The target is a protein from Megasphaera, annotated as containing the N-terminal domain of the co-chaperone DjlA. The sequence used here may represent a single domain.

Its binding site is a mostly helical surface, where leucine, methionine and phenylalanine side chains form a hydrophobic stretch with charged residues alongside. The binder is a 73-residue miniprotein that lays two helices across it.

Target sequence: MFFTNLSKGGATMFLGHFSKDEQASFLNLAYTLMYADHEVKDDERERFQLYQTEVEADITQAEVVDFVAELAKFQNLDLLKKKMLLFELLGIAFADAEYAEDERVLMEQAAAFLSVSPVDMERMMTLVQDLAHIYQEVNEVIMR

Starting binder: HRDNPKEAAFALVYRAMLTPLGGFAGYDTADTDEIADAFIDFLRRFSDQFGVDLSPLIEIMEKRKAEKEARRN

Computed backbone of the complex, before any changes:
Amino acid sequence: MFFTNLSKGGATMFLGHFSKDEQASFLNLAYTLMYADHEVKDDERERFQLYQTEVEADITQAEVVDFVAELAKFQNLDLLKKKMLLFELLGIAFADAEYAEDERVLMEQAAAFLSVSPVDMERMMTLVQDLAHIYQEVNEVIMR
Amino acid sequence: HRDNPKEAAFALVYRAMLTPLGGFAGYDTADTDEIADAFIDFLRRFSDQFGVDLSPLIEIMEKRKAEKEARRN
């Protein structure tokens, strides 16, 4: 509970570093990743609501989109921002400790479209997995 | 500022840091040592991956670890 609320805090204003149009496109990308396994569960809705608190207040809706076509909004970003976008999307795809094949395919296509190398993608996925593991261990210590 | 990708990278690390920093207060066990080591390693690899200087945060974590070890003798 405590750690979930910290991730919602204003101290993590990642999407505030993106334009309003980019924020809307990010929500569409995130929604499409969640929908890729054909069910949106309650915990996935809660994760999506977290991102909605980081975007402009009038961005209230997202839709399933052509994933690669929506990435065109980001093609002119510098490489660091592209990598950070992919890192955050990987976090969504891995949020319930599972990484579905459909999500993996979409993320590989995104990396290719944005010219982010497979080596960088592998390193970022390992970072996402390790961070999730660290949170699990902290929760286990606190819950003891 | 929106055009500063290093600020965006730092915001991601700051979000990741709040949980370990908040969870380690007052704990002095082998389990928390392993968690601290894992997070220091995460910070180094994140720093390398995104080109962000995280040495001030890493130094804080290493200093806290050394202080805990000193209290154990």

At the start, the binder's first helix meets target residues including F14, H17 and M84. Its second helix runs from the target's V138, past I134 and L127, to a patch around F87. Each step mutates the incumbent, the best design so far, and a mutation is carried forward only if it ranks higher. All structures and binding effects here are computed estimates, which experiments would have to confirm.

## Step 1: A38I

A38I ranks lower than the starting design. In the binder's second helix, A38 rests against the target's I134, and with isoleucine there the model cannot place the binder reliably. A branched side chain may be too bulky for a spot that a methyl group already fills.

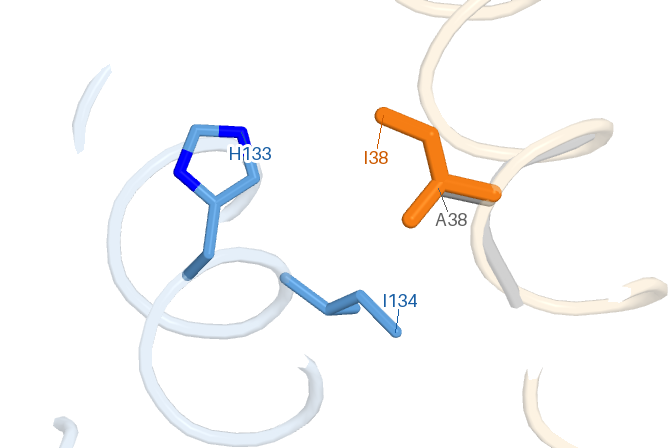
A38I near target H133 and I134, with the old side chain in gray, the new one in orange and target residues in blue. These views use one predicted model apiece and draw its polar contacts as dashes; the discussion ignores those that don't recur across predictions.

## Step 2: R45H

With R45H, computed binding goes down sharply. The binder's R45, also on the second helix, lies against target L127 and forms a salt bridge with D130. The variant has no dependable pose. Histidine is shorter and mostly uncharged, so it probably cannot keep that ion pair.

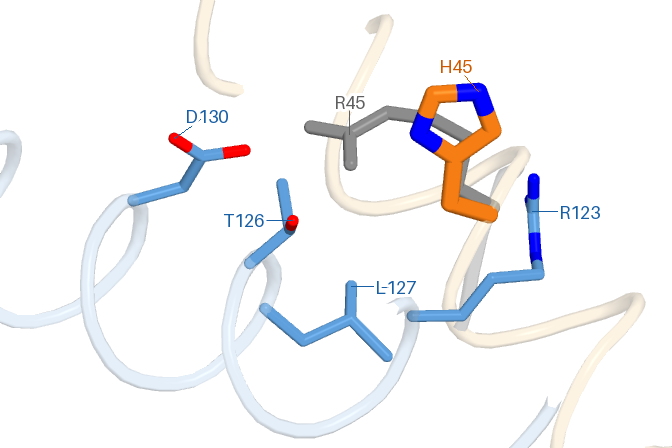
R45H beside target R123, T126, L127 and D130.

## Step 3: F42Q

F42Q scores far below the incumbent. From the middle of the second helix, F42 presses on the target's L127 and L131. Polar glutamine is likely a poor partner for these leucines, and the model no longer settles on a bound arrangement.

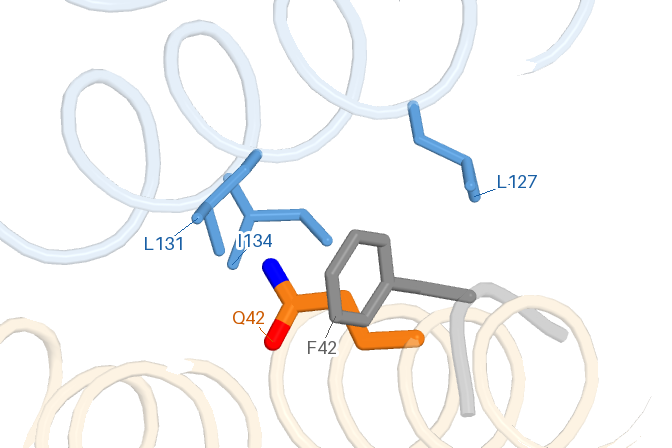
F42Q overlaid on the incumbent's pose, with target L127, L131 and I134.

## Step 4: E7R

E7R leaves the ranking about level, so it is not kept. This first-helix position only grazes target H17, whether it holds glutamate or arginine, which may be why reversing its charge matters little. The binder shifts and its F24 picks up a contact with target I142, to no clear benefit.

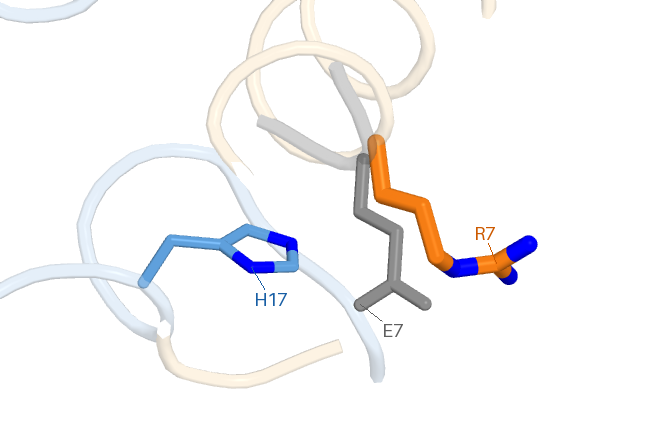
E7R next to target H17.

## Step 5: F50I

By the model, F50I is much less likely to bind. The ring of F50, on the second helix, nestles among target L80, K83, M84, F87 and M124. Isoleucine yields no trustworthy complex, which suggests that a hydrophobic side chain also needs the right reach and shape here.

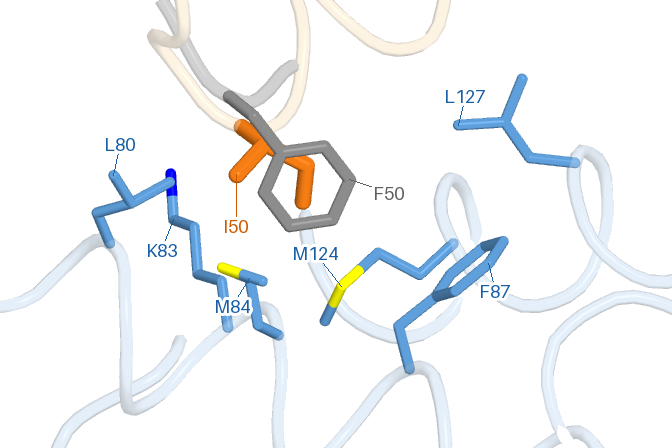
F50I among target L80, K83, M84, F87, M124 and L127.

## Step 6: F46G

Computed binding falls with F46G. The binder's F46, one helical turn from F50, leans on target F87, and without it the binder's placement is uncertain. Glycine removes the aromatic contact and may also loosen the helix.

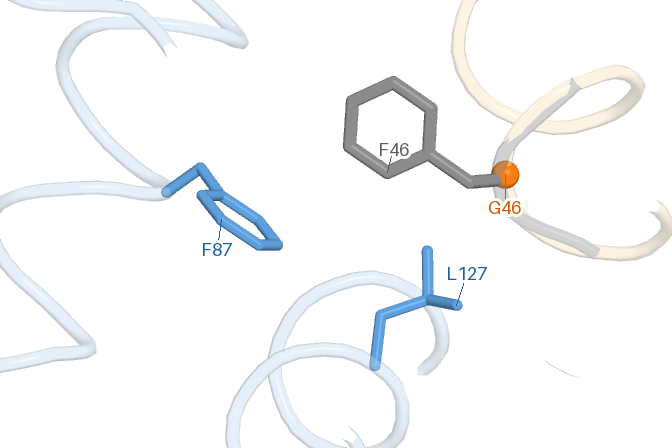
F46G with target F87 and L127.

## Step 7: F50Y

F50Y ranks far lower than the incumbent. Tyrosine keeps the ring that sits against target M84, F87 and M124 and adds only a hydroxyl, yet no convincing pose emerges. The patch may lack either room for that group or a hydrogen-bond partner for it.

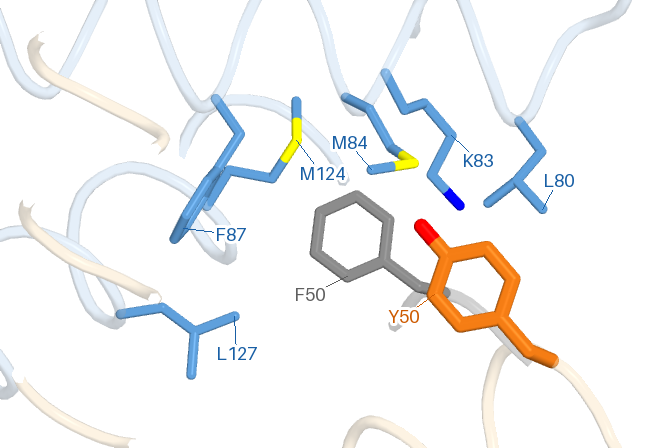
F50Y superimposed on the incumbent's pose, near target M84, F87 and M124.

## Step 8: F42L

The F42L variant scores below the incumbent. Leucine offers target L127 and L131 a smaller surface than phenylalanine does, and its bound geometry is unresolved. The loss is milder than with glutamine, plausibly because leucine is still hydrophobic.

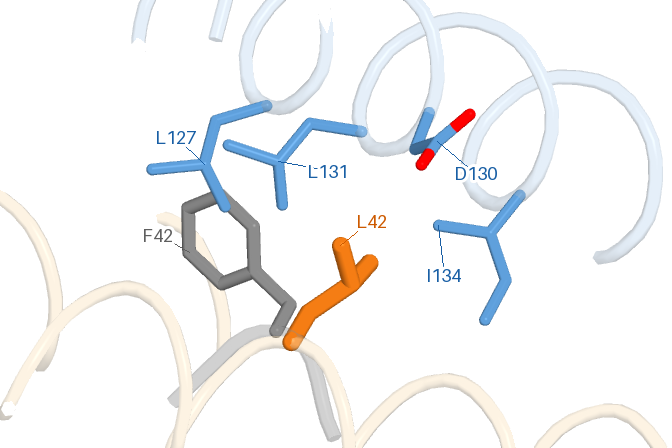
F42L facing target L127, D130, L131 and I134.

## Step 9: R45M

R45M sends computed binding steeply down. Methionine could in principle mimic the arginine stem along target L127, but it has no charge to offer D130. The model gives no firm pose, so the missing salt bridge is an inferred cause.

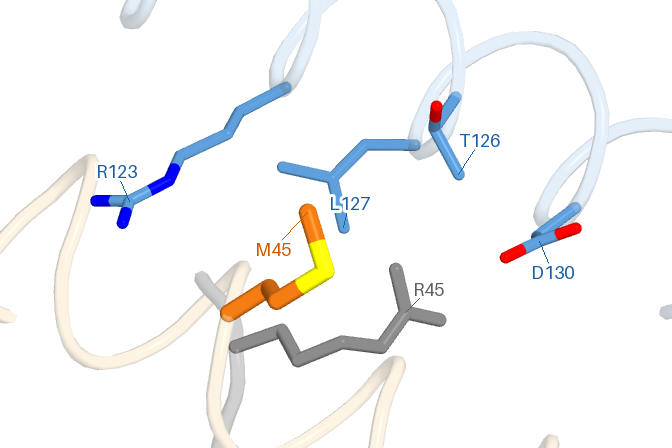
R45M alongside target R123, T126, L127 and D130.

## Step 10: F42H

F42H makes the design much less likely to bind, by the model. Histidine retains a flat ring, but a smaller and more polar one than the phenylalanine that covers target L127 and L131. No reliable complex results. As with glutamine, polarity seems costly here.

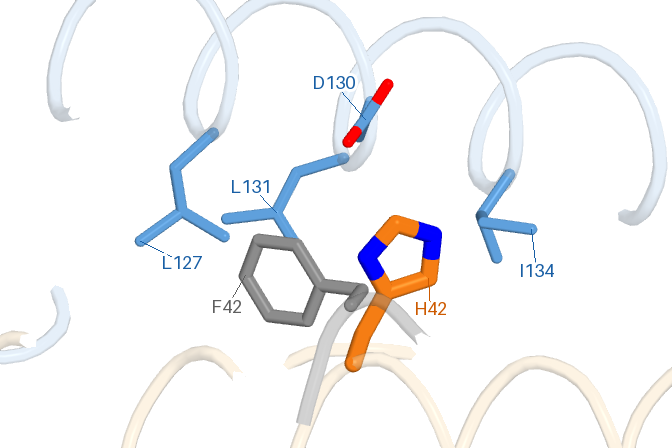
F42H with target L127, D130, L131 and I134.

## Step 11: F50K

F50K scores far below the incumbent. It would put a positive charge where phenylalanine meets a largely nonpolar patch, right beside the target's K83. Charge burial and repulsion could both contribute, though there is no settled pose to inspect.

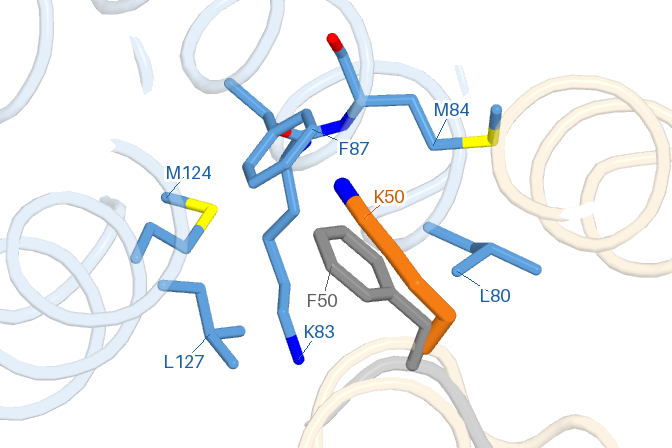
F50K laid onto the incumbent's pose, near target L80, K83 and F87.

## Step 12: F50S

Computed binding also drops heavily with F50S. Small, polar serine is unlikely to span the space between target L80, F87 and M124 as phenylalanine does, and the model is unsure where the binder goes.

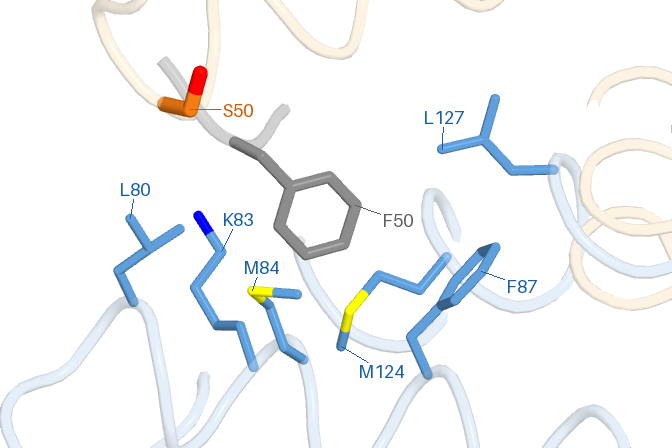
F50S overlaid on the incumbent's pose, amid target L80, F87 and M124.

## Step 13: R45V

R45V ranks much lower. Valine is short, neutral and less at home in a helix than arginine. It cannot form the salt bridge to target D130 and may not reach L127 either. The variant's docking is left in doubt.

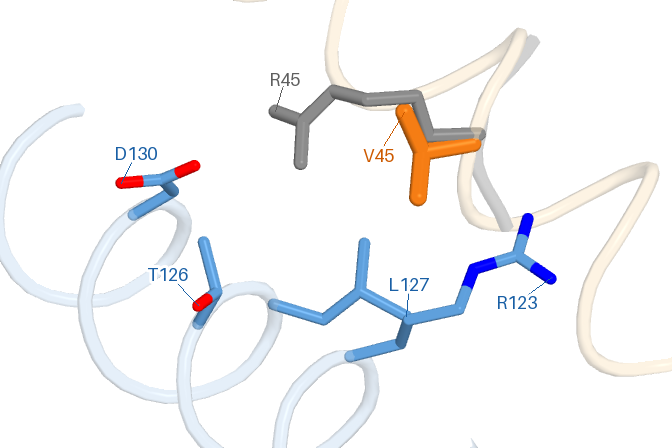
R45V near target R123, T126, L127 and D130.

## Step 14: A8M

A8M scores about the same as the incumbent and is set aside. On the first helix, A8 touches target H17 and M84. Methionine keeps both and extends to F14, F18 and K81, while the binder's Y14 gains a contact with target L6. The extra packing brings no clear advantage, and the contacts do not show why.

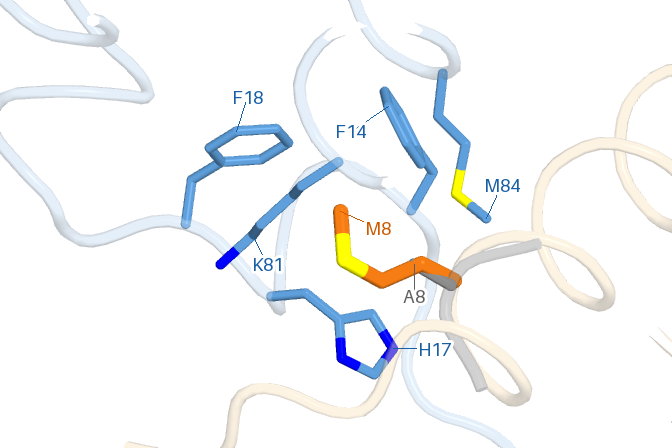
A8M among target F14, H17, F18, K81 and M84.

## Step 15: Q49R

With Q49R, the model finds binding far less likely. The second helix's Q49 hydrogen-bonds to target D120, makes a backbone hydrogen bond with K83, and rests on M124 and L127. Arginine might seem a natural partner for D120, but it gives no credible pose. It may be too long for this arrangement, or be repelled by target K83 and R123.

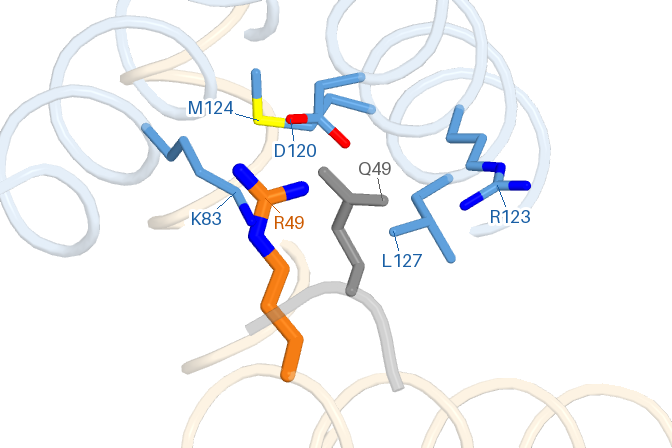
Q49R superimposed on the incumbent's pose, with target K83, D120, R123, M124 and L127.

## Step 16: R45W

R45W ranks far below the incumbent, which is still the starting design. Tryptophan has ample surface for target L127 but no charge for D130, and the complex is again poorly defined. Every replacement tried for R45 gives up its full positive charge, which points to the salt bridge as the common loss.

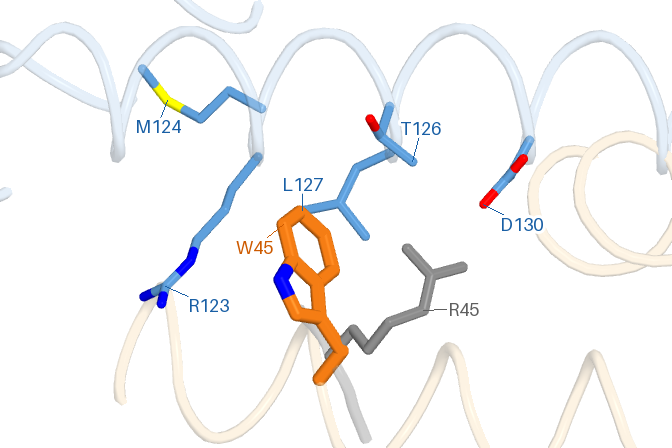
R45W laid onto the incumbent's pose, beside target R123, L127 and D130.

## Step 17: G23A

G23A ranks higher and becomes the incumbent. Neither glycine nor alanine holds a consistent target contact at this first-helix position, and elsewhere the binder's A8 loses its contact with target M84. The contacts therefore do not explain the gain. Alanine favors helices more than glycine does, so it may steady the binder's own fold.

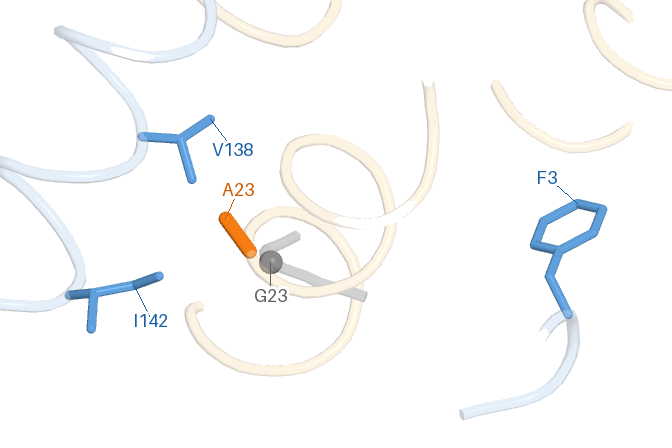
G23A with target F3, V138 and I142.

## Step 18: I35H

Adding I35H raises computed binding, making G23A+I35H the incumbent. Early in the second helix, I35 lies against target E137 and V138. Histidine gives up V138 but stays against E137 and hydrogen-bonds to it, so a polar ring may suit this acidic neighbor better.

The pose also shifts. Binder V13 now meets target F14, binder A16 meets target M13, and binder F24 meets target E137. Meanwhile, binder A38 parts from target I134, and binder Q49 from target R123. The gain could come from this reseating as well as from the hydrogen bond.

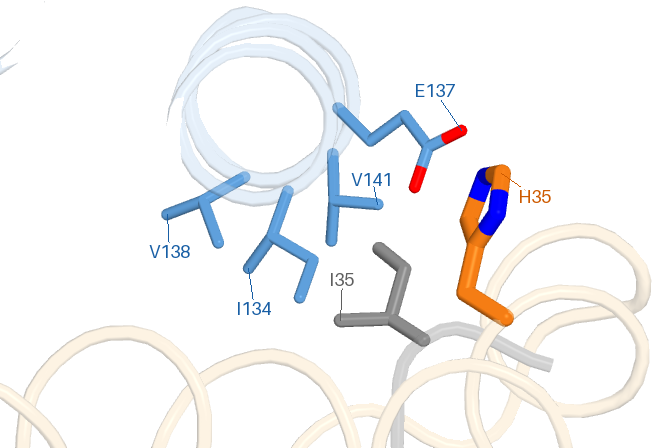
I35H beside target I134, E137, V138 and V141.

## Step 19: V13M

V13M scores below the new incumbent and is dropped. The first helix's V13 sits against M13 and F14 in a target loop, whereas methionine in its place holds no lasting target contact. The binder moves, and its A16 loses target M13, while its P5, A8 and P20 gain target L80, H17 and V138, respectively. The longer side chain may not fit where compact valine does.

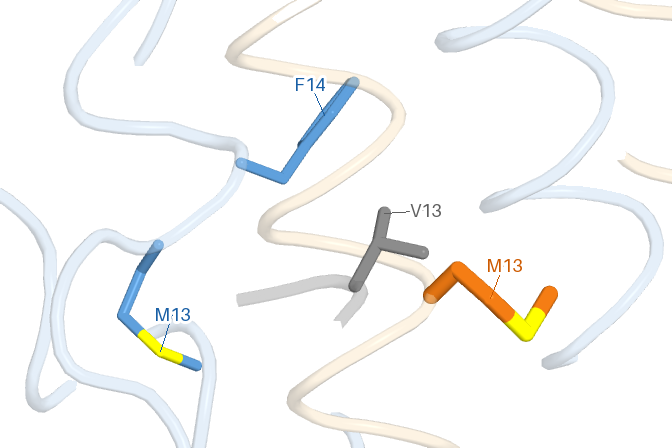
The binder's V13M next to the target's M13 and F14.

## The resulting design

The best design in the series is G23A+I35H, which ranks far above the start and has a confidently predicted interface.

Final binder: HRDNPKEAAFALVYRAMLTPLGAFAGYDTADTDEHADAFIDFLRRFSDQFGVDLSPLIEIMEKRKAEKEARRN

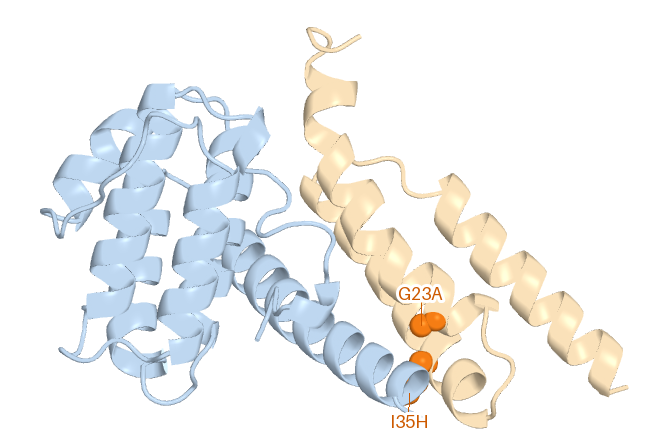
The final complex, with the target in pale blue, the binder in pale orange and the side chains changed by G23A+I35H as orange spheres.

## What this target wants

The predictions favor a helix that presents phenylalanines at binder positions 42, 46 and 50. F42 covers the target's L127, L131 and I134, while F46 and F50 gather around its F14 and F87. Beside this hydrophobic stripe, they favor specific polar partners: R45 for target D130, Q49 for target D120 and K83, and H35 for target E137.

On the first helix, the model prefers valine to methionine at position 13, against the target's loop. It also prefers alanine to glycine at 23, which touches target V138 in the final pose. Positions 7 and 8 each tolerate the one substitution tried, without a clear gain.

The changes to avoid, judging from variants of the starting design, are smaller or more polar residues at 42 and 50 (even tyrosine at 50), glycine at 46, isoleucine at 38, arginine at 49 and loss of the positive charge at 45.